Interviewer: How does a small helical protein grip a surface of leucines and alanines bordered by acidic side chains? That is the problem at this site on thymidylate kinase from an unclassified Acidobacteriota bacterium.

The target sequence is: MENSLKYPGKLITLEGLDGCGKSTQVALEAERLRHSGFPVTVTREPGGTAVGQQVRDIVLHAERDAVTPLAELALMFAARAEHIEQVILPALRAGELVLCDRFTDSSVAYQGYGRGIPWEVIGSLENLLCQGVRPDLTVILEIDPATGVIRTGHRNRAASESATRFEQEGIEFFDRVRQGYREIARREPDRVRLVNGQGSIAEVHERVQQVVDEFLKAAGKRAVSQFEQGADFP

The starting binder, 82 residues long, is: SREELAEEAQRALEEESDPDELAEVFERLVDELEDDDDLSERDRKVLRALRKAFDKFPKSSKVLRAIVVVARFILKRQIRRR

This is the structural model for those sequences.
């Protein structure tokens, strides 16, 4: 029941298990929305800010022993705060649609439901660092956990130190995360939509675009035809 | 006392405290915890990671607030273990 900041833009986030196709769907949806005349910023977490990269480097350089979930959570929220200030808020204030691959729901799903970190800590970090920025719509792409484990192995090799532990978490961890996403959707059905992420890229995108279009219609956002000037501004 | 330190940390987090105040609170939290013979090795690893973040970003309010939250959480957990 928390109030969100009011701004002319909208924050749309994509969530789901690793390997669910979020980045592909973000790219397709961004292209579609831009061709429809919406100004769109595409971003992701962990973000591409200089501070965010330095935070990730600290986590990686501490990898002789595992970075604990609490330390990782703190550092990820600090990076998130920078990402909000430098990328997300400016775009929202400019009236853009922001499509973000992962946001605070990832922390709730993975660190909360997956790792058992108490809600008190996650809530404190969000309240203190996110400036009241909440997703206006979250699309969760649901896949089976076995698919997520396989795709995580490939992605985590690029990050090297977390790949082994993530691969060793096994299906039980990813099932807890999946159930966490289901609970997030149950608790906030007006903001969060579960979408079947199984099927071809085109089939999944059709489901994503339908949800996004319903959201934009309800929010009063209108696409501008590229053959018309911006006559819908008054 | 530990309880007073935890409350001081909460007030610093709730106010728009400058980085020097947050840094001082962080250092006091970590010092108190490092002196705790009952602190788990897992929590000692957390404190080391928080110190590395502190050393890298000593003036970042965002980093300082995050690491104070976690250090305070660990302190409160140690208080409850009595």
């Amino acid at each position: 029941m928390e109030n969100s900041l009011k701004y002319p833009g909208k924050l749309i986030t994509l969530e789901g298990l690793d390997g669910c196709g979020k980045s592909t769907q973000v790219a397709l949806e961004a292209e579609r929305l831009r061709h429809s005349g919406f100004p769109v910023t595409v971003t992701r977490e962990p973000g591409g800010t200089a501070v965010g990269q330095q935070v990730r480097d600290i986590v990686l350089h501490a990898e002789r022993d595992a970075v604990t979930p609490l330390a990782e959570l703190a550092l990820m929220f600090a990076a998130r705060a920078e990402h909000i200030e430098q990328v997300i808020l400016p775009a929202l204030r400019a009236g853009e649609l922001v499509l973000c691959d992962r946001f605070t729901d990832s922390s709730v799903a993975y660190q909360g439901y997956g790792r058992g970190i108490p809600w008190e800590v996650i809530g404190s970090l969000e309240n203190l660092l996110c400036q009241g920025v909440r997703p206006d719509l979250t699309v969760i792409l649901e896949i089976d956990p076995a698919t997520g484990v396989i795709r995580t192995g490939h992605r985590n090799r690029a990050a090297s130190e977390s790949a082994t532990r993530f691969e060793q978490e096994g299906i039980e961890f990813f099932d807890r995360v999946r159930q966490g996403y289901r609970e997030i959707a149950r608790r906030e059905p007006d903001r969060v939509r579960l979408v079947n992420g199984q099927g071809s890229i085109a089939e999944v995108h059709e489901r994503v675009q339908q949800v996004v279009d319903e959201f934009l219609k309800a929010a009063g956002k209108r696409a501008v035809s590229q053959f018309e000037q911006g006559a819908d501004f008054p | 006392s530990r309880e007073e330190l935890a409350e001081e940390a909460q007030r610093a987090l709730e106010e728009e405290s400058d980085p020097d105040e947050l840094a001082e609170v962080f250092e006091r939290l970590v010092d108190e915890l490092e002196d705790d013979d009952d602190l788990s090795e897992r929590d000692r690893k957390v404190l080391r990671a928080l110190r590395k973040a502190f050393d890298k970003f000593p003036k970042s309010s965002k980093v300082l607030r995050a690491i104070v939250v976690v250090a305070r959480f660990i302190l409160k957990r140690q208080i409850r273990r009595r």

Designer: All structures and binding outcomes here are computed, not measured. At the start, the binder's third and fourth helices cover a nonpolar patch that includes target L70, A71, A74 and L125. Binder K62 forms salt bridges with target E82 and E85, and binder K76 with target E120.

Interviewer: Take that as the working design. With K56R+F57K, would you predict a stronger or weaker binder?

Designer: Weaker. Binder K56 ends helix 3 against target I58, and F57, in the following loop, lies on target V51, Q54, V55 and I58. The variant has no reliable pose. Putting a charge in place of a ring on this mostly nonpolar surface may be costly, but the two changes cannot be separated.

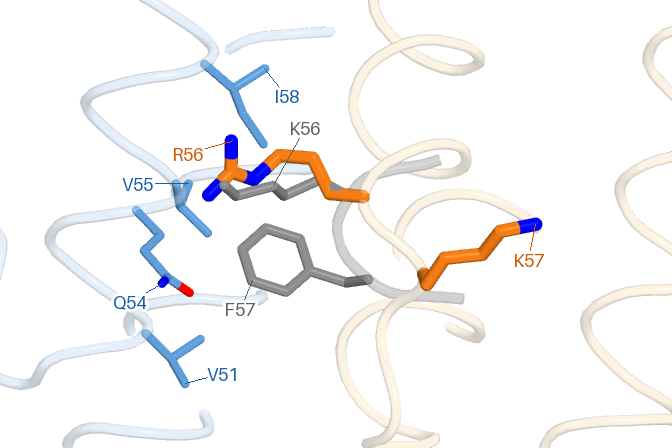
K56R+F57K laid onto the earlier pose near target V51, Q54, V55 and I58, with old side chains gray, new ones orange and target residues blue. Throughout, dashed lines are the polar contacts of just the one model drawn; the text goes by what most predictions agree on, which may be fewer bonds.

Interviewer: Does V46Y raise, lower or preserve predicted binding?

Designer: It lowers it. V46, on binder helix 3, sits against target T68, L70 and A71. With tyrosine there, the binder cannot be placed with confidence, so I can only infer that the ring is too large for the space.

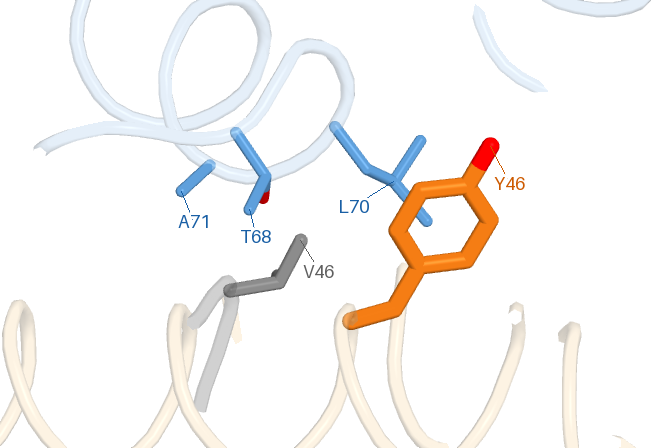
V46Y beside target T68, L70 and A71.

Interviewer: Which better describes L50A, stronger than the working design or weaker?

Designer: Weaker, by prediction. Binder L50, a helical turn further along, rests on target A71, and shortening it leaves the pose uncertain. A target alanine projects very little, so the binder probably has to supply the reach.

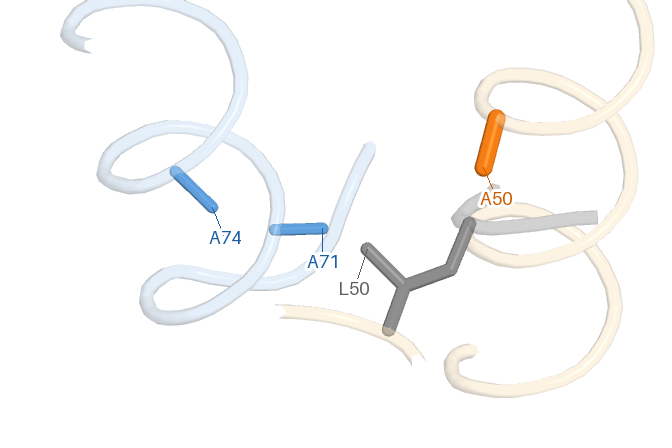
L50A near target A71 and A74.

Interviewer: Is R65K likely to make the binder stickier?

Designer: Yes, likely stickier. On binder helix 4, R65 lies against target L128 and hydrogen-bonds to its backbone. Lysine gives that up and settles against target L129, while binder R42 gains contact with target T68. The slimmer side chain may suit these leucines better while keeping the charge. R65K enters the working design.

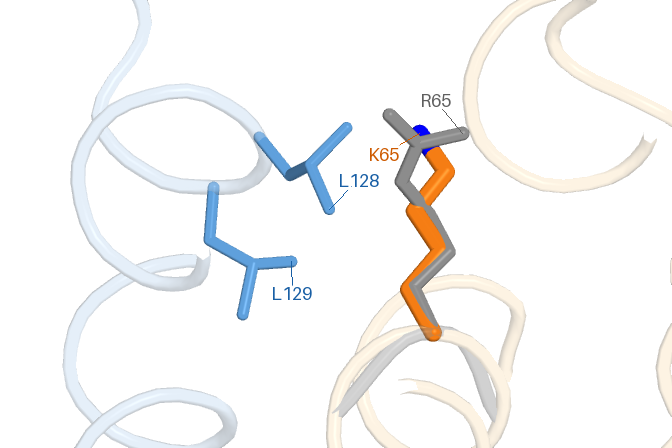
R65K with target L128 and L129.

Interviewer: Would you expect K45I+V69F to bind more strongly or more weakly?

Designer: Neither; the prediction is comparable to before. Binder position 45 only grazes the target loop around T68 with either residue. On helix 4, V69 touches target L125, whereas phenylalanine spreads over V121, S124, L125 and L128. Binder K65 also picks up target L128, but binder V46, L50 and F73 lose target L70, A71 and P118, respectively. Gains and losses seem to cancel, and neither change is kept.

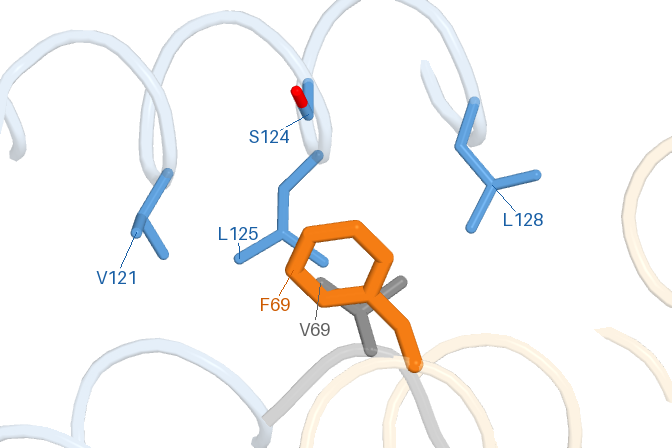
V69F among target V121, S124, L125 and L128.

Interviewer: What does A49W do to predicted binding?

Designer: It lowers it. Binder A49, on helix 3, hardly reaches target A71. Tryptophan meets target I58, A66, V67 and A71 and hydrogen-bonds to the backbone of that A66, although binder R42 leaves target T68. The added contacts look favorable and do not explain the decline.

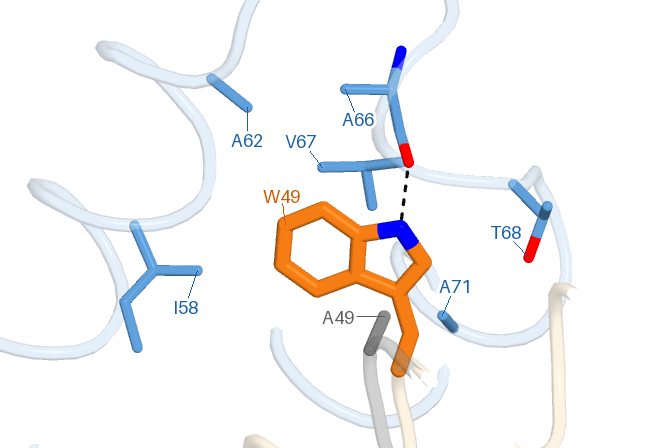
A49W with target I58, A62, A66, V67, T68 and A71.

Interviewer: Is L13M+K45Y better described as a stronger binder or a weaker one?

Designer: A weaker one, as modelled. On binder helix 1, methionine touches target L128 just as leucine does. Tyrosine at 45 turns a glancing approach into contact with target D65 and T68, including a hydrogen bond to D65. Binder R42 again loses target T68. Removing a positive charge near an aspartate could matter, but neither change is tested alone.

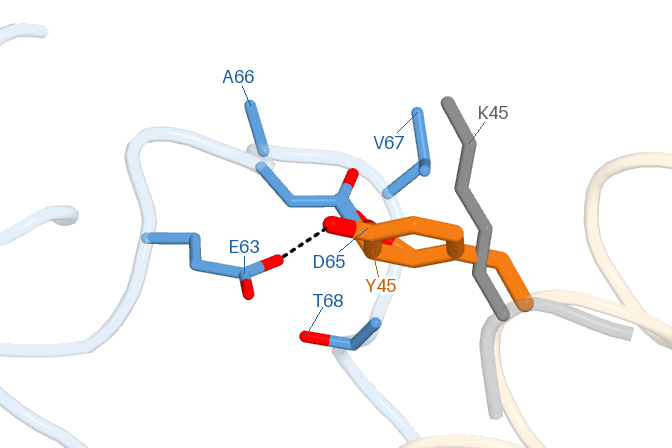
K45Y beside target E63, D65, A66, V67 and T68.

Interviewer: Should V46T make the binder stickier?

Designer: Yes, it is predicted to be far stickier. In the working design, binder V46 touches target T68 and L70. Threonine hydrogen-bonds to T68 and fits against L70 and A71, though binder K56 loses contact with target Q54. Threonine has nearly valine's shape, with a hydroxyl replacing one methyl, so it plausibly adds a polar partner without the crowding suspected for tyrosine. V46T is carried forward.

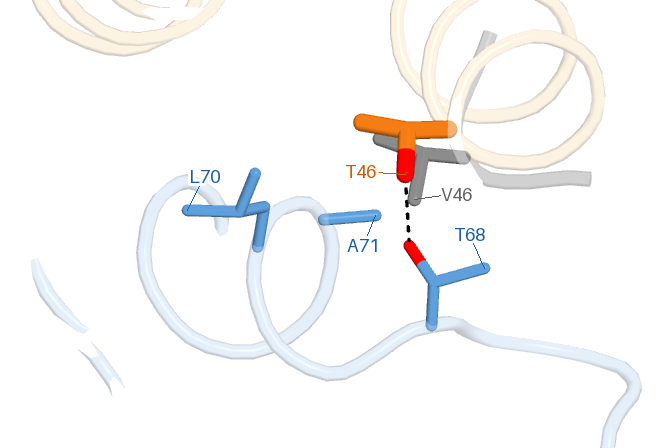
V46T with target T68, L70 and A71.

Interviewer: With L50S, would you predict a stronger or weaker binder?

Designer: Weaker. Binder L50 reaches target A71, but serine makes no lasting contact. Binder T46 also loses target A71, and binder V70 loses target A74. As with alanine, a short side chain here seems to leave a gap, and the neighboring packing loosens.

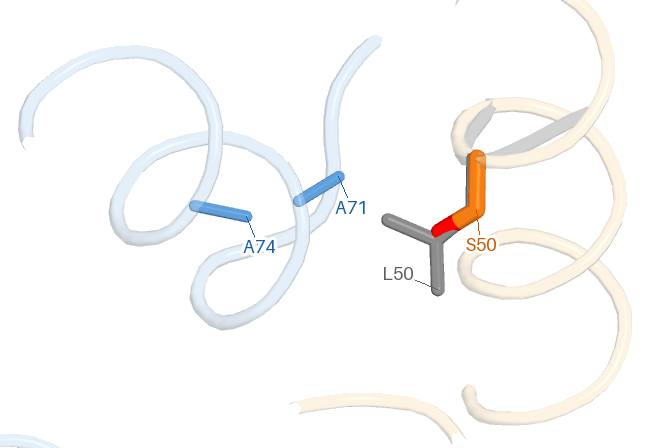
L50S near target A71 and A74.

Interviewer: Does F57L+V70Y raise, lower or preserve computed binding?

Designer: It lowers it sharply. In the working design, binder F57 touches target V51, and binder V70, on helix 4, sits against target L70 and A74. The variant yields no dependable pose. Tyrosine may overcrowd the middle of the interface, or the loop may need its ring; this design cannot tell us which.

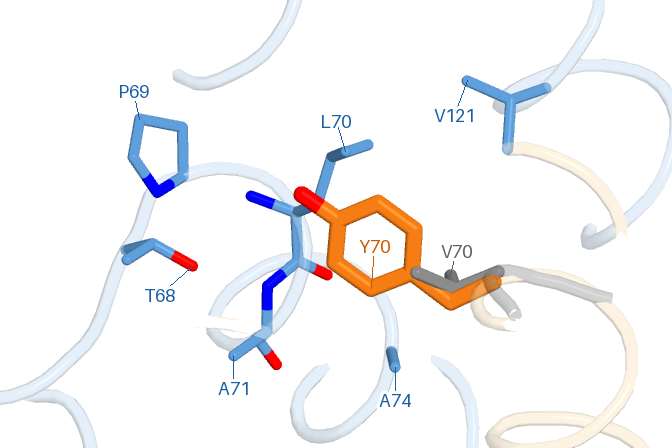
V70Y laid onto the earlier pose, with target T68, P69, L70, A71, A74 and V121.

Interviewer: Is A53F stronger than the working design, or weaker?

Designer: Neither; it is predicted to bind about equally. Binder A53, on helix 3, just brushes target L75. Phenylalanine covers both A71 and L75, but binder F57 comes away from target V51. The ring appears to fit, perhaps trading one nonpolar contact for another. The working design stays as it is.

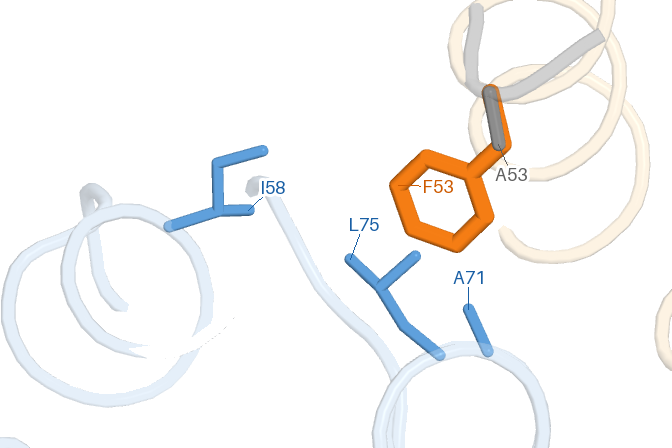
A53F with target I58, A71 and L75.

Interviewer: Is A66S in the binder likely to make it stickier?

Designer: No, likely unchanged. This helix 4 alanine faces target A74. Serine keeps that contact, hydrogen-bonds to the A74 backbone and reaches target A78. Binder K56 gains a hydrogen bond to target Q54, while binder L50 loses target A71. The new bonds may only repay the lost packing and the cost of taking a hydroxyl out of water. Alanine stays.

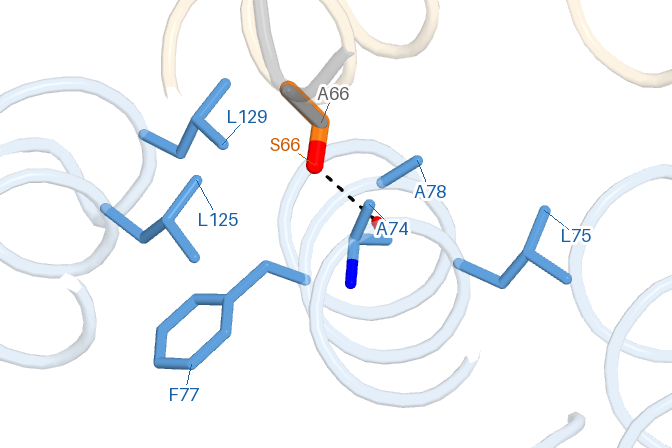
Binder A66S with target A74, L75, F77, A78, L125 and L129.

Interviewer: Would you expect P58K to strengthen or weaken binding?

Designer: Neither; the prediction is much as before. Binder P58 lies in the loop between helices 3 and 4, and neither proline nor lysine holds a contact with the target. That probably explains the indifference, and the change is not adopted.

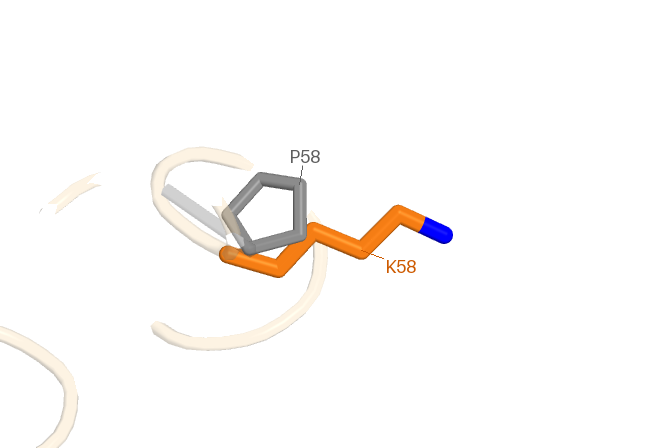
P58K, with no target residue close enough to be drawn.

Interviewer: Does L50F+A53F raise, lower or preserve predicted binding?

Designer: It raises it. Binder F50 extends leucine's contact with target A71 to A74, and F53 covers target A71 and L75, which alanine scarcely reaches. On helix 4, binder V69 gains target S124 and binder V70 gains target L125. Broad rings plausibly suit this low, alanine-rich surface. Since A53F alone makes little difference, L50F seems to matter, but it may need the neighboring ring. Both join the working design.

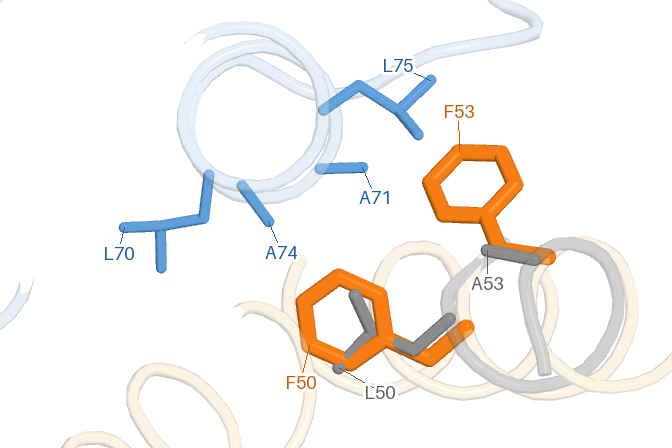
L50F+A53F against target L70, A71, A74 and L75.

Interviewer: Which describes F50N+K76E better, a stronger binder or a weaker one?

Designer: A weaker one, by prediction. Asparagine only skims target A71 and A74, which binder F50 covers. On helix 4, glutamate loses K76's salt bridge to target E120 and finds no steady partner. Binder K56 and F57 also release target I58, and binder V69 releases target S124. Lost nonpolar cover and repulsion between like charges could each contribute, so both changes are left behind.

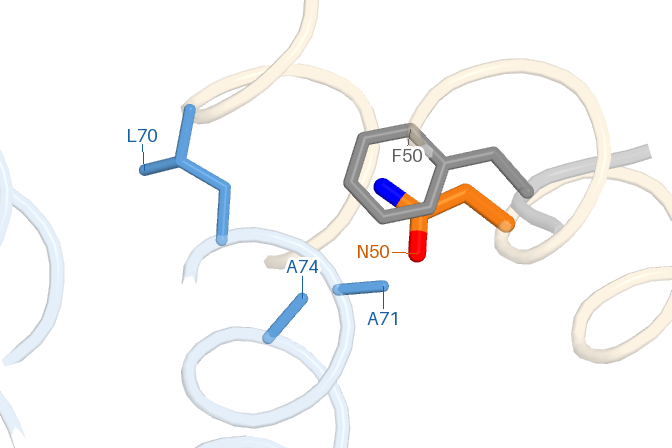
F50N near target L70, A71 and A74.

Interviewer: Is K45N likely to make the binder stickier?

Designer: No, likely about the same. Binder K45 now hydrogen-bonds to the backbone of target D65 and lies along target A66 and T68, whereas asparagine only grazes T68. These contacts at the rim apparently add little, perhaps because water competes for them. Lysine stays.

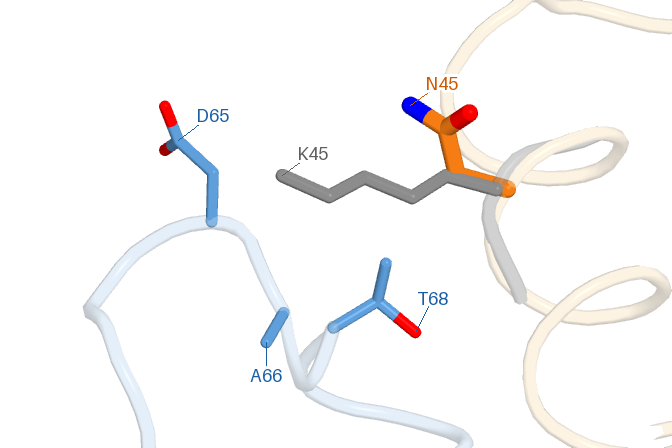
K45N beside target D65, A66 and T68.

Interviewer: Which design comes out best overall?

Designer: The one carrying V46T+L50F+A53F+R65K. It is predicted to bind far better than the start, with a confidently modelled interface.

Its sequence is: SREELAEEAQRALEEESDPDELAEVFERLVDELEDDDDLSERDRKTLRAFRKFFDKFPKSSKVLKAIVVVARFILKRQIRRR

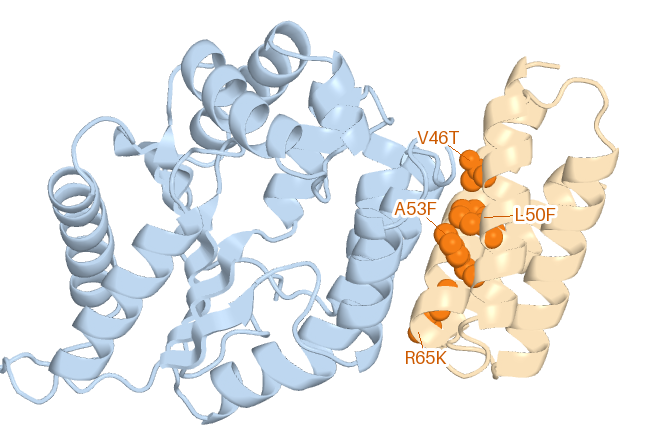
The whole final complex, with the target pale blue, the binder pale orange and side chains that differ from the start as orange spheres.

Interviewer: What does this target want from a binder?

Designer: The predictions favor a nonpolar center with well-placed polar partners at its edges. On binder helix 3, they favor a compact threonine at 46 to hydrogen-bond with target T68, and phenylalanines together at 50 and 53 over target A71, A74 and L75. In the loop, binder F57 covers target V51 and I58. On helix 4, lysine is preferred to arginine at 65, beside target L129, while binder A66, V69, V70 and F73 supply nonpolar contact across target L70, A74, V121 and L125. Binder K62 pairs with target E85, and binder K76 and R80 with target E120, though the value of these salt bridges is not isolated.

The predictions argue against tyrosine at binder position 46, tryptophan at 49, and small or polar residues at 50. Replacing F57, enlarging V70 and reversing the charge at 76 are also suspect, although each appears only in a paired change. Extra contacts alone are a poor guide: the predictions favor changes that fit while leaving the surrounding packing largely intact.